Interviewer: What is the target, and where is the site?

Designer: It is an H-type lectin domain protein from Tritonibacter. The site spans several strands and neighbouring loops. All structures and binding effects here are computed, not measured.

Interviewer: The target sequence is: MEEKEKPQMFMRLSGPRTAISQGDVEVFSEFEEGGEMWTGAGGRERRIHVTFDNAYSAPPAVFVSPSLMDMHNEGAYRAELVAEDITCAGFDVVFRTWSDSRVARVRAAWMAMGEMAYEDDWNID

The starting minibinder, 64 residues long, is: SMTVKVDDEEVTIPFSSERGLYVLVEMLRQEIARLEREGRGDSRYARFLRALAREVEAYLAARQ

This is the structural model for those sequences.
């Protein structure tokens, strides 16, 4: 049994107002319910929002990578995993598949890096 | 975690794996490119990111 969202890591870097955040989230899990990602066909998408525990002062750079991708072993592997709608407060993890691919579940690890909000209490010099 | 020196400051990065550091370098490059497109390429922030990227790249090169 695995948490839908693991606790986020957040670290302010010394020097200018820069921080790194990391997390890992379940994008979807549809094997047991027979959801369309597992049983359907054609273009299909699942989207989950990530809210930063600590907001940035400008939209950060975001990287996403699958940390788990459970696909049917006899079908073609069609997967797109991206970050979208990146704001100071968060972003969406988006998984897309198409044609006859069958996907049971996906988790995504993510990293963000960017400028800090003013309220952070660190030496500005 | 690991520490690199950027100018006269020690900067602690929350991980030390080579894969994580390569991802960080790519993210730094993307952020720098964005700042340049926005006309902020000469900002203090952009200069810090470039210096950090150079130090992380040097660290990676020295290990292998």

Which way does affinity move with Phe15Lys, in a binder loop?

Designer: The starting baseline has no reliable pose, so its contacts are unknown. Predicted affinity moves downward, and the mutant has no reliable pose to explain why.

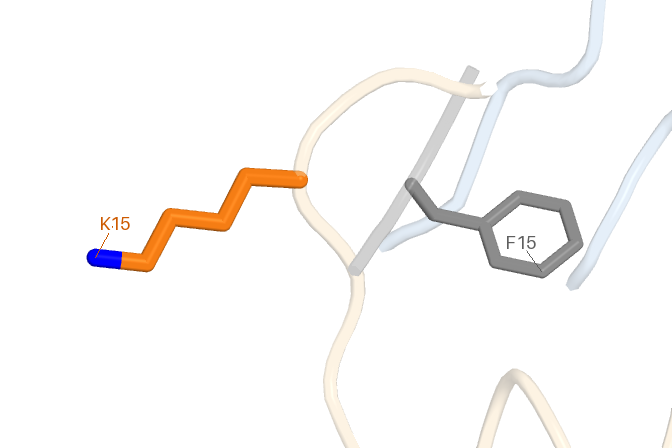
Phe15Lys, with no target residue nearby; close-ups show old side chains gray, new ones orange and target residues blue. The close-ups each come from a single predicted structure, whose polar contacts are dashed; some don't hold up in repeat predictions, and the text doesn't count them.

Interviewer: Does Met27Leu, in the first helix, gain or lose affinity?

Designer: It is predicted to lose. Neither version docks convincingly, so the cause is unclear.

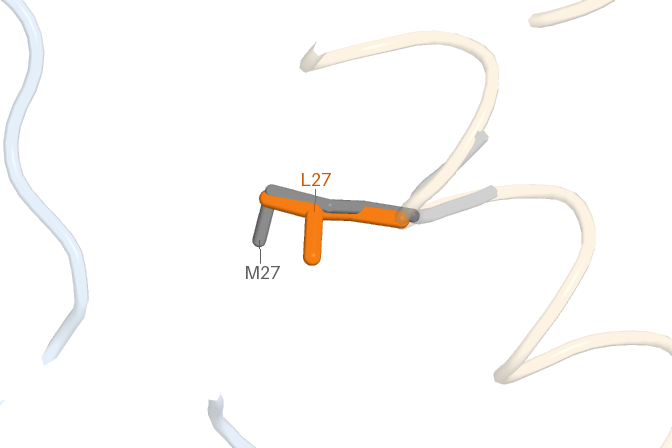
Met27Leu, with no target residue nearby.

Interviewer: Should I prioritize Pro14Ile, in the loop after the second strand?

Designer: No, predicted binding falls. Placement stays uncertain, though losing proline may loosen the loop.

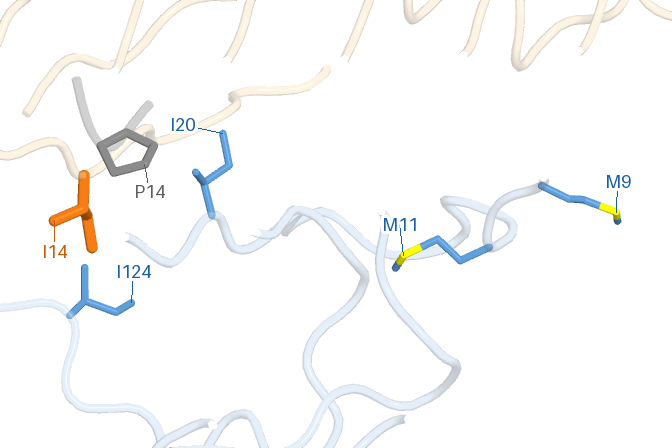
Pro14Ile with target Met9, Met11 and Ile20.

Interviewer: Where does Glu10Lys, in the second strand, take affinity?

Designer: Downward, in the prediction. The charge reverses, but there are no dependable contacts to interpret.

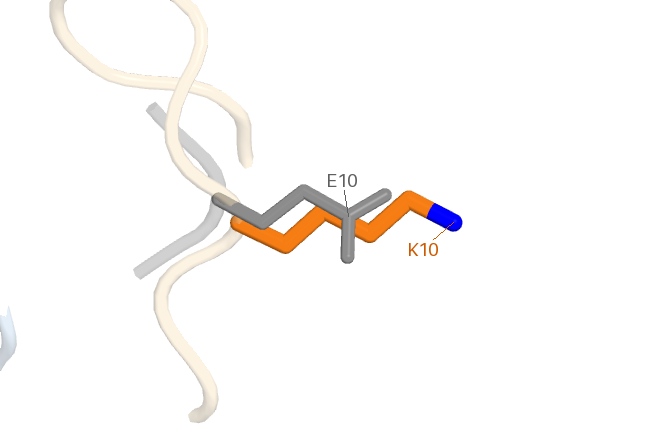
Glu10Lys, with no target residue nearby.

Interviewer: Is Tyr45Asn, in the second helix, a gain or a loss?

Designer: A predicted loss. A large ring gives way to a small amide, and the pose remains unresolved.

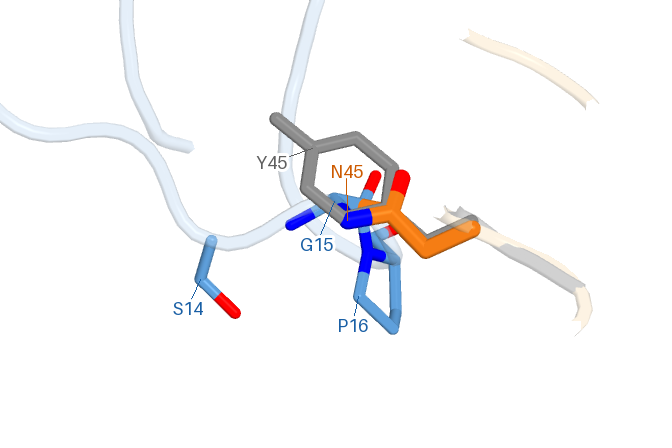
Tyr45Asn with target Ser14, Gly15 and Pro16.

Interviewer: Is the neighbouring swap, Arg44Ser, worth prioritizing?

Designer: Not particularly; predicted binding is about unchanged. Serine makes no lasting target contact.

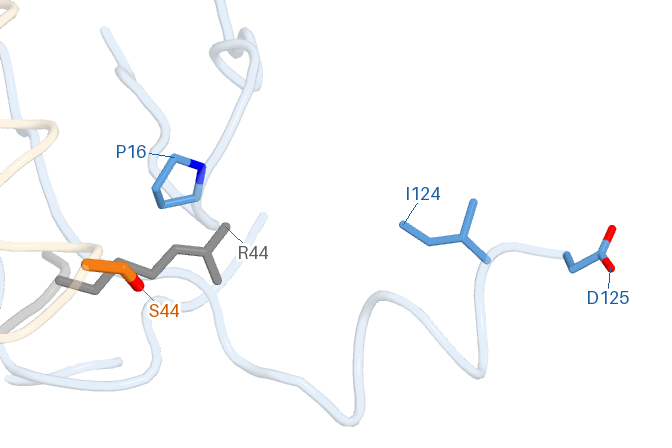
Arg44Ser with target Pro16, Ile124 and Asp125.

Interviewer: Which way does affinity go with Glu31Gln, in the first helix?

Designer: Glu31 has no known partners. Predicted affinity goes upward, making this the baseline. Gln31 hydrogen-bonds to the backbone of target Pro59 and rests against target Met113. Its amide can donate a hydrogen bond to a backbone carbonyl, which charged glutamate cannot, and that probably helps settle the pose.

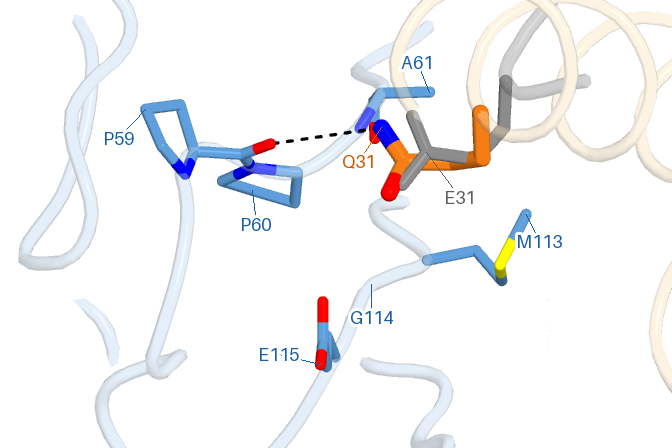
Glu31Gln with target Pro59, Met113 and Glu115.

Interviewer: Does Val11Met gain or lose?

Designer: Val11, in the second strand, lies against target Leu13. The mutant is predicted to lose affinity, and its pose becomes uncertain. Compact, branched valine may suit the strand better than flexible methionine.

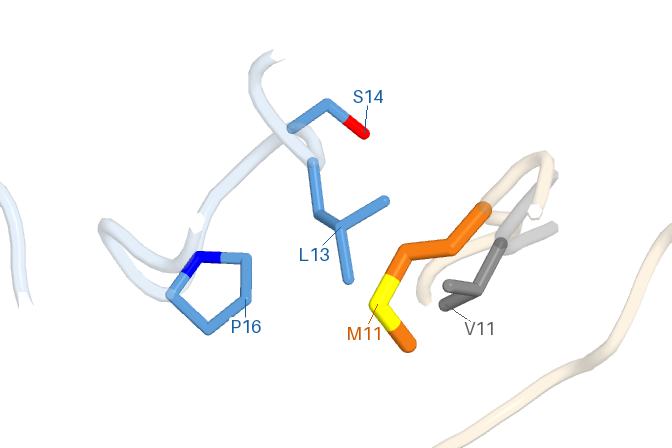
Val11Met with target Leu13, Ser14 and Pro16.

Interviewer: Should I prioritize Leu28Phe with Phe48His and Leu52Asn?

Designer: In the helices, Leu28 meets target Met113, Phe48 meets target Pro16, and Leu52 grazes target Leu13. No, predicted binding falls sharply, and no clear pose survives. Added bulk and polarity may disrupt a hydrophobic face, but the swaps can't be judged separately.

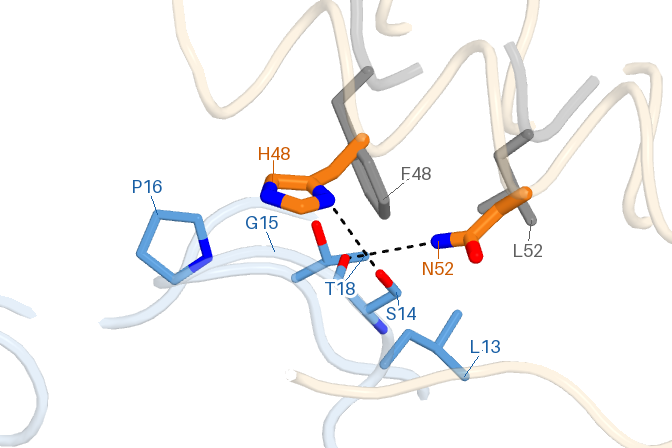
Phe48His and Leu52Asn with target Leu13, Pro16 and Thr18.

Interviewer: How does affinity move with Arg34Lys, Leu35Gln and Arg40Gln?

Designer: In the first helix, Arg34 brushes target Ala58 and Pro59, and Leu35 brushes target Glu115. Loop residue Arg40 forms a salt bridge with that glutamate. Predicted affinity moves far downward, with no dependable pose. Neutral glutamine cannot keep the salt bridge, which is one plausible cause.

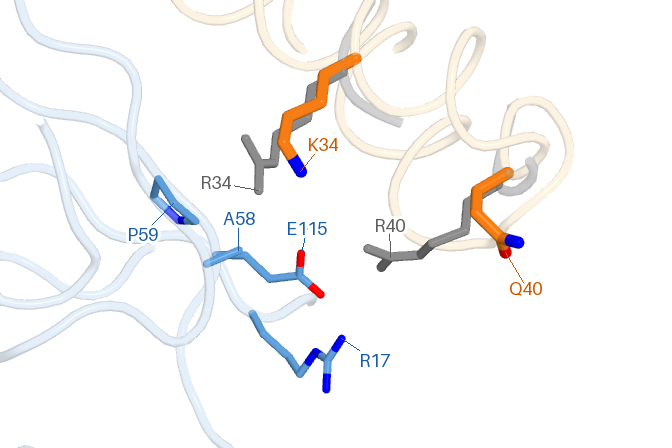
Arg34Lys and Arg40Gln with target Arg17, Pro59 and Glu115.

Interviewer: Does Gly20Gln gain or lose?

Designer: Gly20, in the first helix, only skims target Met111. The mutant gains predicted affinity and becomes the baseline. Gln20 leans on that methionine, while binder Val23 lets go of it and binder Thr12 reaches target Met11. Glutamine probably helps by adding contact surface and favoring a helix more than glycine does.

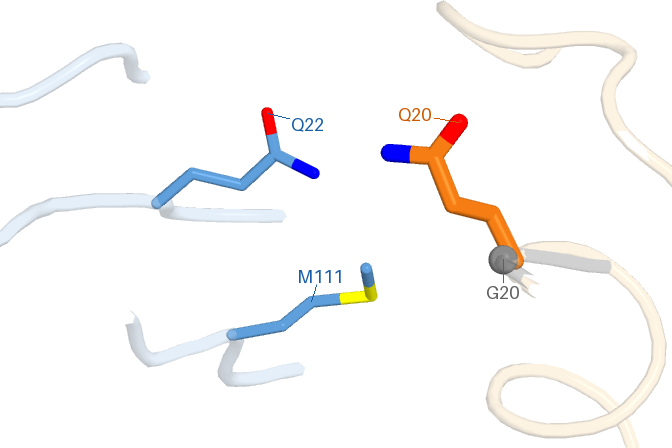
Gly20Gln with target Gln22 and Met111.

Interviewer: Would you prioritize Arg34Asn with Tyr45Phe?

Designer: Arg34 grazes target Pro59. Tyr45 contacts target Arg17 and Glu115 and hydrogen-bonds to target Thr18. No, predicted binding drops steeply. Asn34 has no steady partner, Phe45 keeps only target Glu115, and binder Gln31 loses its hydrogen bond. Despite new packing elsewhere, the missing hydroxyl or the shorter side chain at 34 may weaken this polar edge.

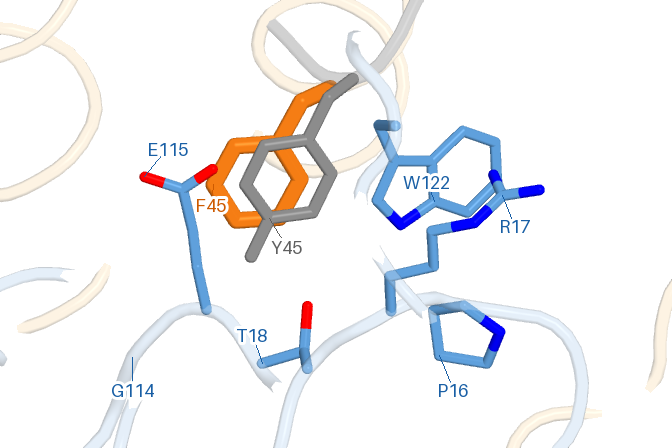
Tyr45Phe with target Arg17, Thr18 and Glu115.

Interviewer: Where do Phe15Lys, Met27Leu and Arg63Asn together take affinity?

Designer: Phe15 sits against target Ile20 and Met111. Met27 covers target Ala61, Met111, Ala112 and Met113, while Arg63, ending the second helix, has no steady partner. Predicted affinity stays about put. Lys15 and Asn63 hold no target contacts, and binder Gln31 loses its hydrogen bond. But Leu27 adds target Val62, and binder Ile13 and Leu24 gain packing, so the changes may cancel.

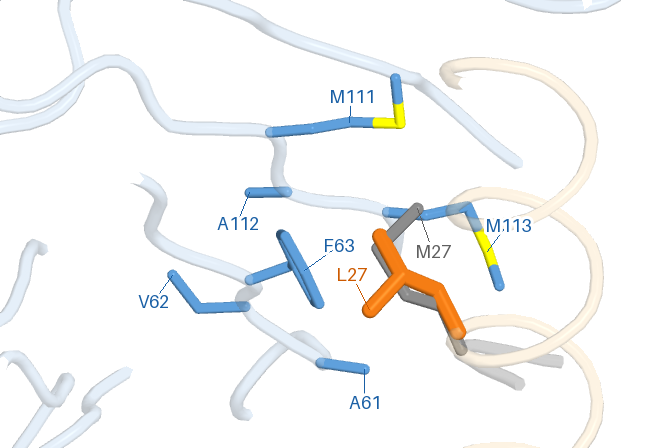
Met27Leu with target Ala61, Val62, Met111 and Met113.

Interviewer: Is Asp8Gly with Ile13Leu and Met27Leu a gain or a loss?

Designer: Loop residue Asp8 and strand residue Ile13 lack steady target contacts, and Met27 sits as before. It is a predicted gain, and the new baseline. Gly8 stays clear, binder Leu13 meets target Leu13, and Leu27 adds target Val62 and Phe63. Binder Phe15, Val23 and Leu24 gain packing too, though Tyr45 loses its hydrogen bond. Broader hydrophobic contact probably helps, but Met27Leu ranks worse alone in the starting design, so it can't simply take the credit.

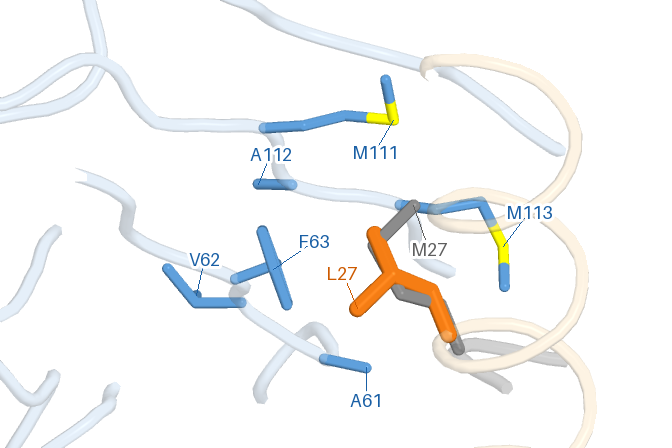
Met27Leu with target Val62, Phe63, Met111 and Met113.

Interviewer: Should I prioritize Leu13Asn with Pro14Gly and Val23Ala?

Designer: Binder Leu13 touches target Leu13, Pro14 nestles against target Met9, Met11 and Ile20, and helix residue Val23 meets target Phe63 and Met111. No, predicted binding falls a long way, and the pose is no longer trustworthy. All these swaps remove hydrophobic surface, and glycine may also slacken the loop.

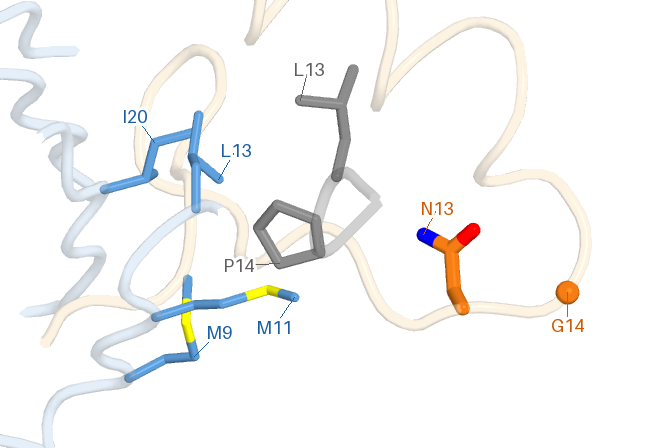
Pro14Gly and Leu13Asn with target Met9, Met11, Leu13 and Ile20.

Interviewer: Which way does Glu10Pro move affinity?

Designer: Glu10 hydrogen-bonds through its backbone to target Ser14. Predicted affinity moves upward, and this becomes the baseline. Pro10 keeps that bond, so contacts don't explain the gain. Its ring may hold the strand in a suitable shape, whereas lysine, tried earlier, is flexible.

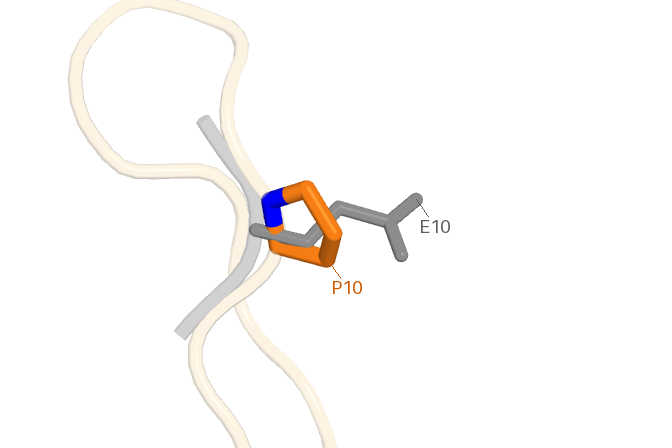
Glu10Pro, with no target residue close enough to draw.

Interviewer: Do Met2Leu, Thr12Asp and Ser16Leu together gain or lose?

Designer: Met2, in the first strand, and loop residue Ser16 have no steady target partners. Strand residue Thr12 brushes target Met11 and Leu13. The mutant loses predicted affinity. Leu2 stays clear, Asp12 also brushes target Ser14, and Leu16 skims target Ile20, Gln22 and Met111. Binder Gln31 and Tyr45 regain hydrogen bonds, but Arg19 loses one to target Ser65, and Phe15 leaves target Ile20 and Met111. Leu16 may crowd that ring, or aspartate may suit its oily surroundings poorly.

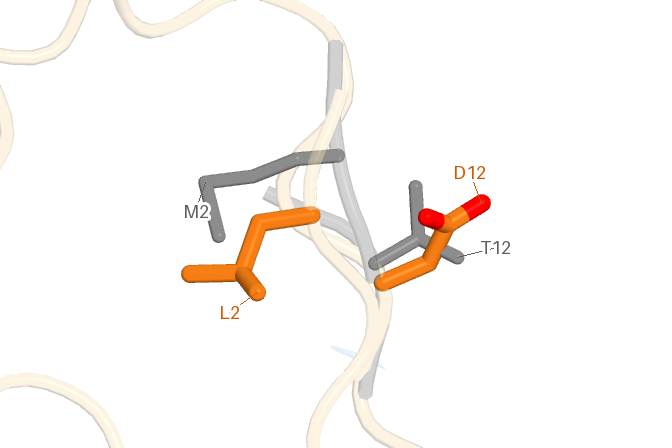
Thr12Asp and Met2Leu, with no target residue close enough to draw.

Interviewer: Is Leu35Val with Leu49Ala worth prioritizing?

Designer: Leu35 grazes target Glu115, and Leu49, in the second helix, grazes target Thr18 and Met113. Yes, predicted binding rises, so both carry forward. Val35 still grazes the glutamate, and Ala49 loses contact. Binder Gln31 recovers its hydrogen bond to target Pro59, gives up target Ala61 and, along with Tyr45, reaches target Gly114. Smaller side chains may let the helices settle closer, though neither swap is tested alone.

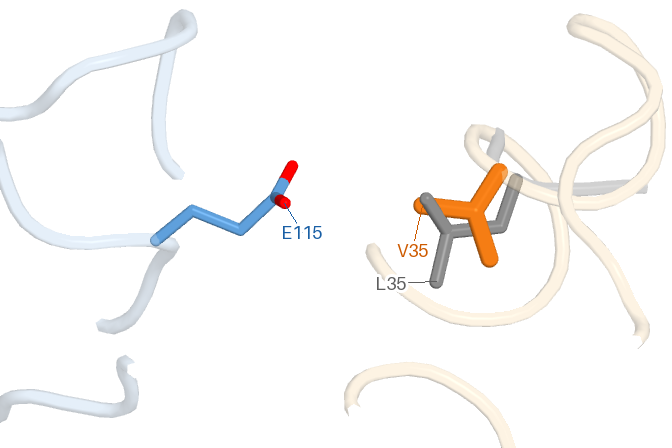
Leu35Val with target Glu115.

Interviewer: Which design is best overall?

Designer: That last mutant, which combines Asp8Gly, Glu10Pro, Ile13Leu, Gly20Gln, Met27Leu, Glu31Gln, Leu35Val and Leu49Ala. It is predicted to bind far better than the start, with a confidently modelled interface.

Its sequence is: SMTVKVDGEPVTLPFSSERQLYVLVELLRQQIARVEREGRGDSRYARFARALAREVEAYLAARQ

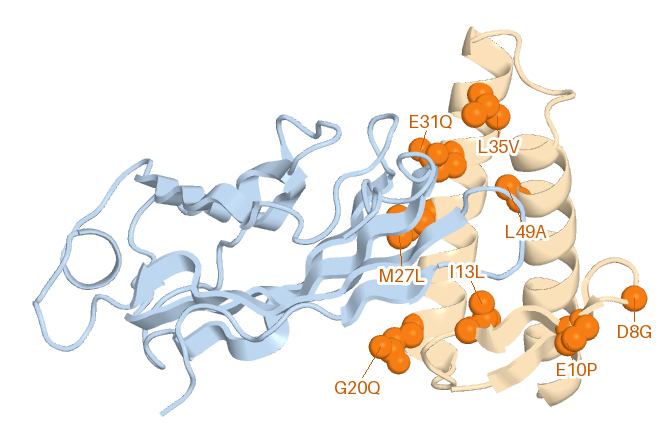
The final complex, with the target pale blue, the binder pale orange and the changed side chains as orange spheres.

Interviewer: So what does this target want from a binder?

Designer: The predictions favor a broad hydrophobic face. Binder Val23, Leu24, Leu27 and Leu28 cover the strands around target Phe63, Met111 and Met113. Binder Val11, Leu13 and Phe48 gather at target Leu13, while Pro14 and Phe15 cover target Ile20 and its neighbours.

Around that face, they favor proline at binder position 10, glutamine at 20 against target Met111, and glutamine at 31 for the backbone of target Pro59. They also support keeping binder Arg40 and Tyr45 beside target Glu115, with smaller side chains at 35 and 49 as a pair.

They disfavor glutamate at 31, methionine at 11, and combinations that shrink the central hydrophobic residues, make them polar or remove the salt bridge. Much of that evidence comes from grouped swaps, so it says more about patches than about single positions.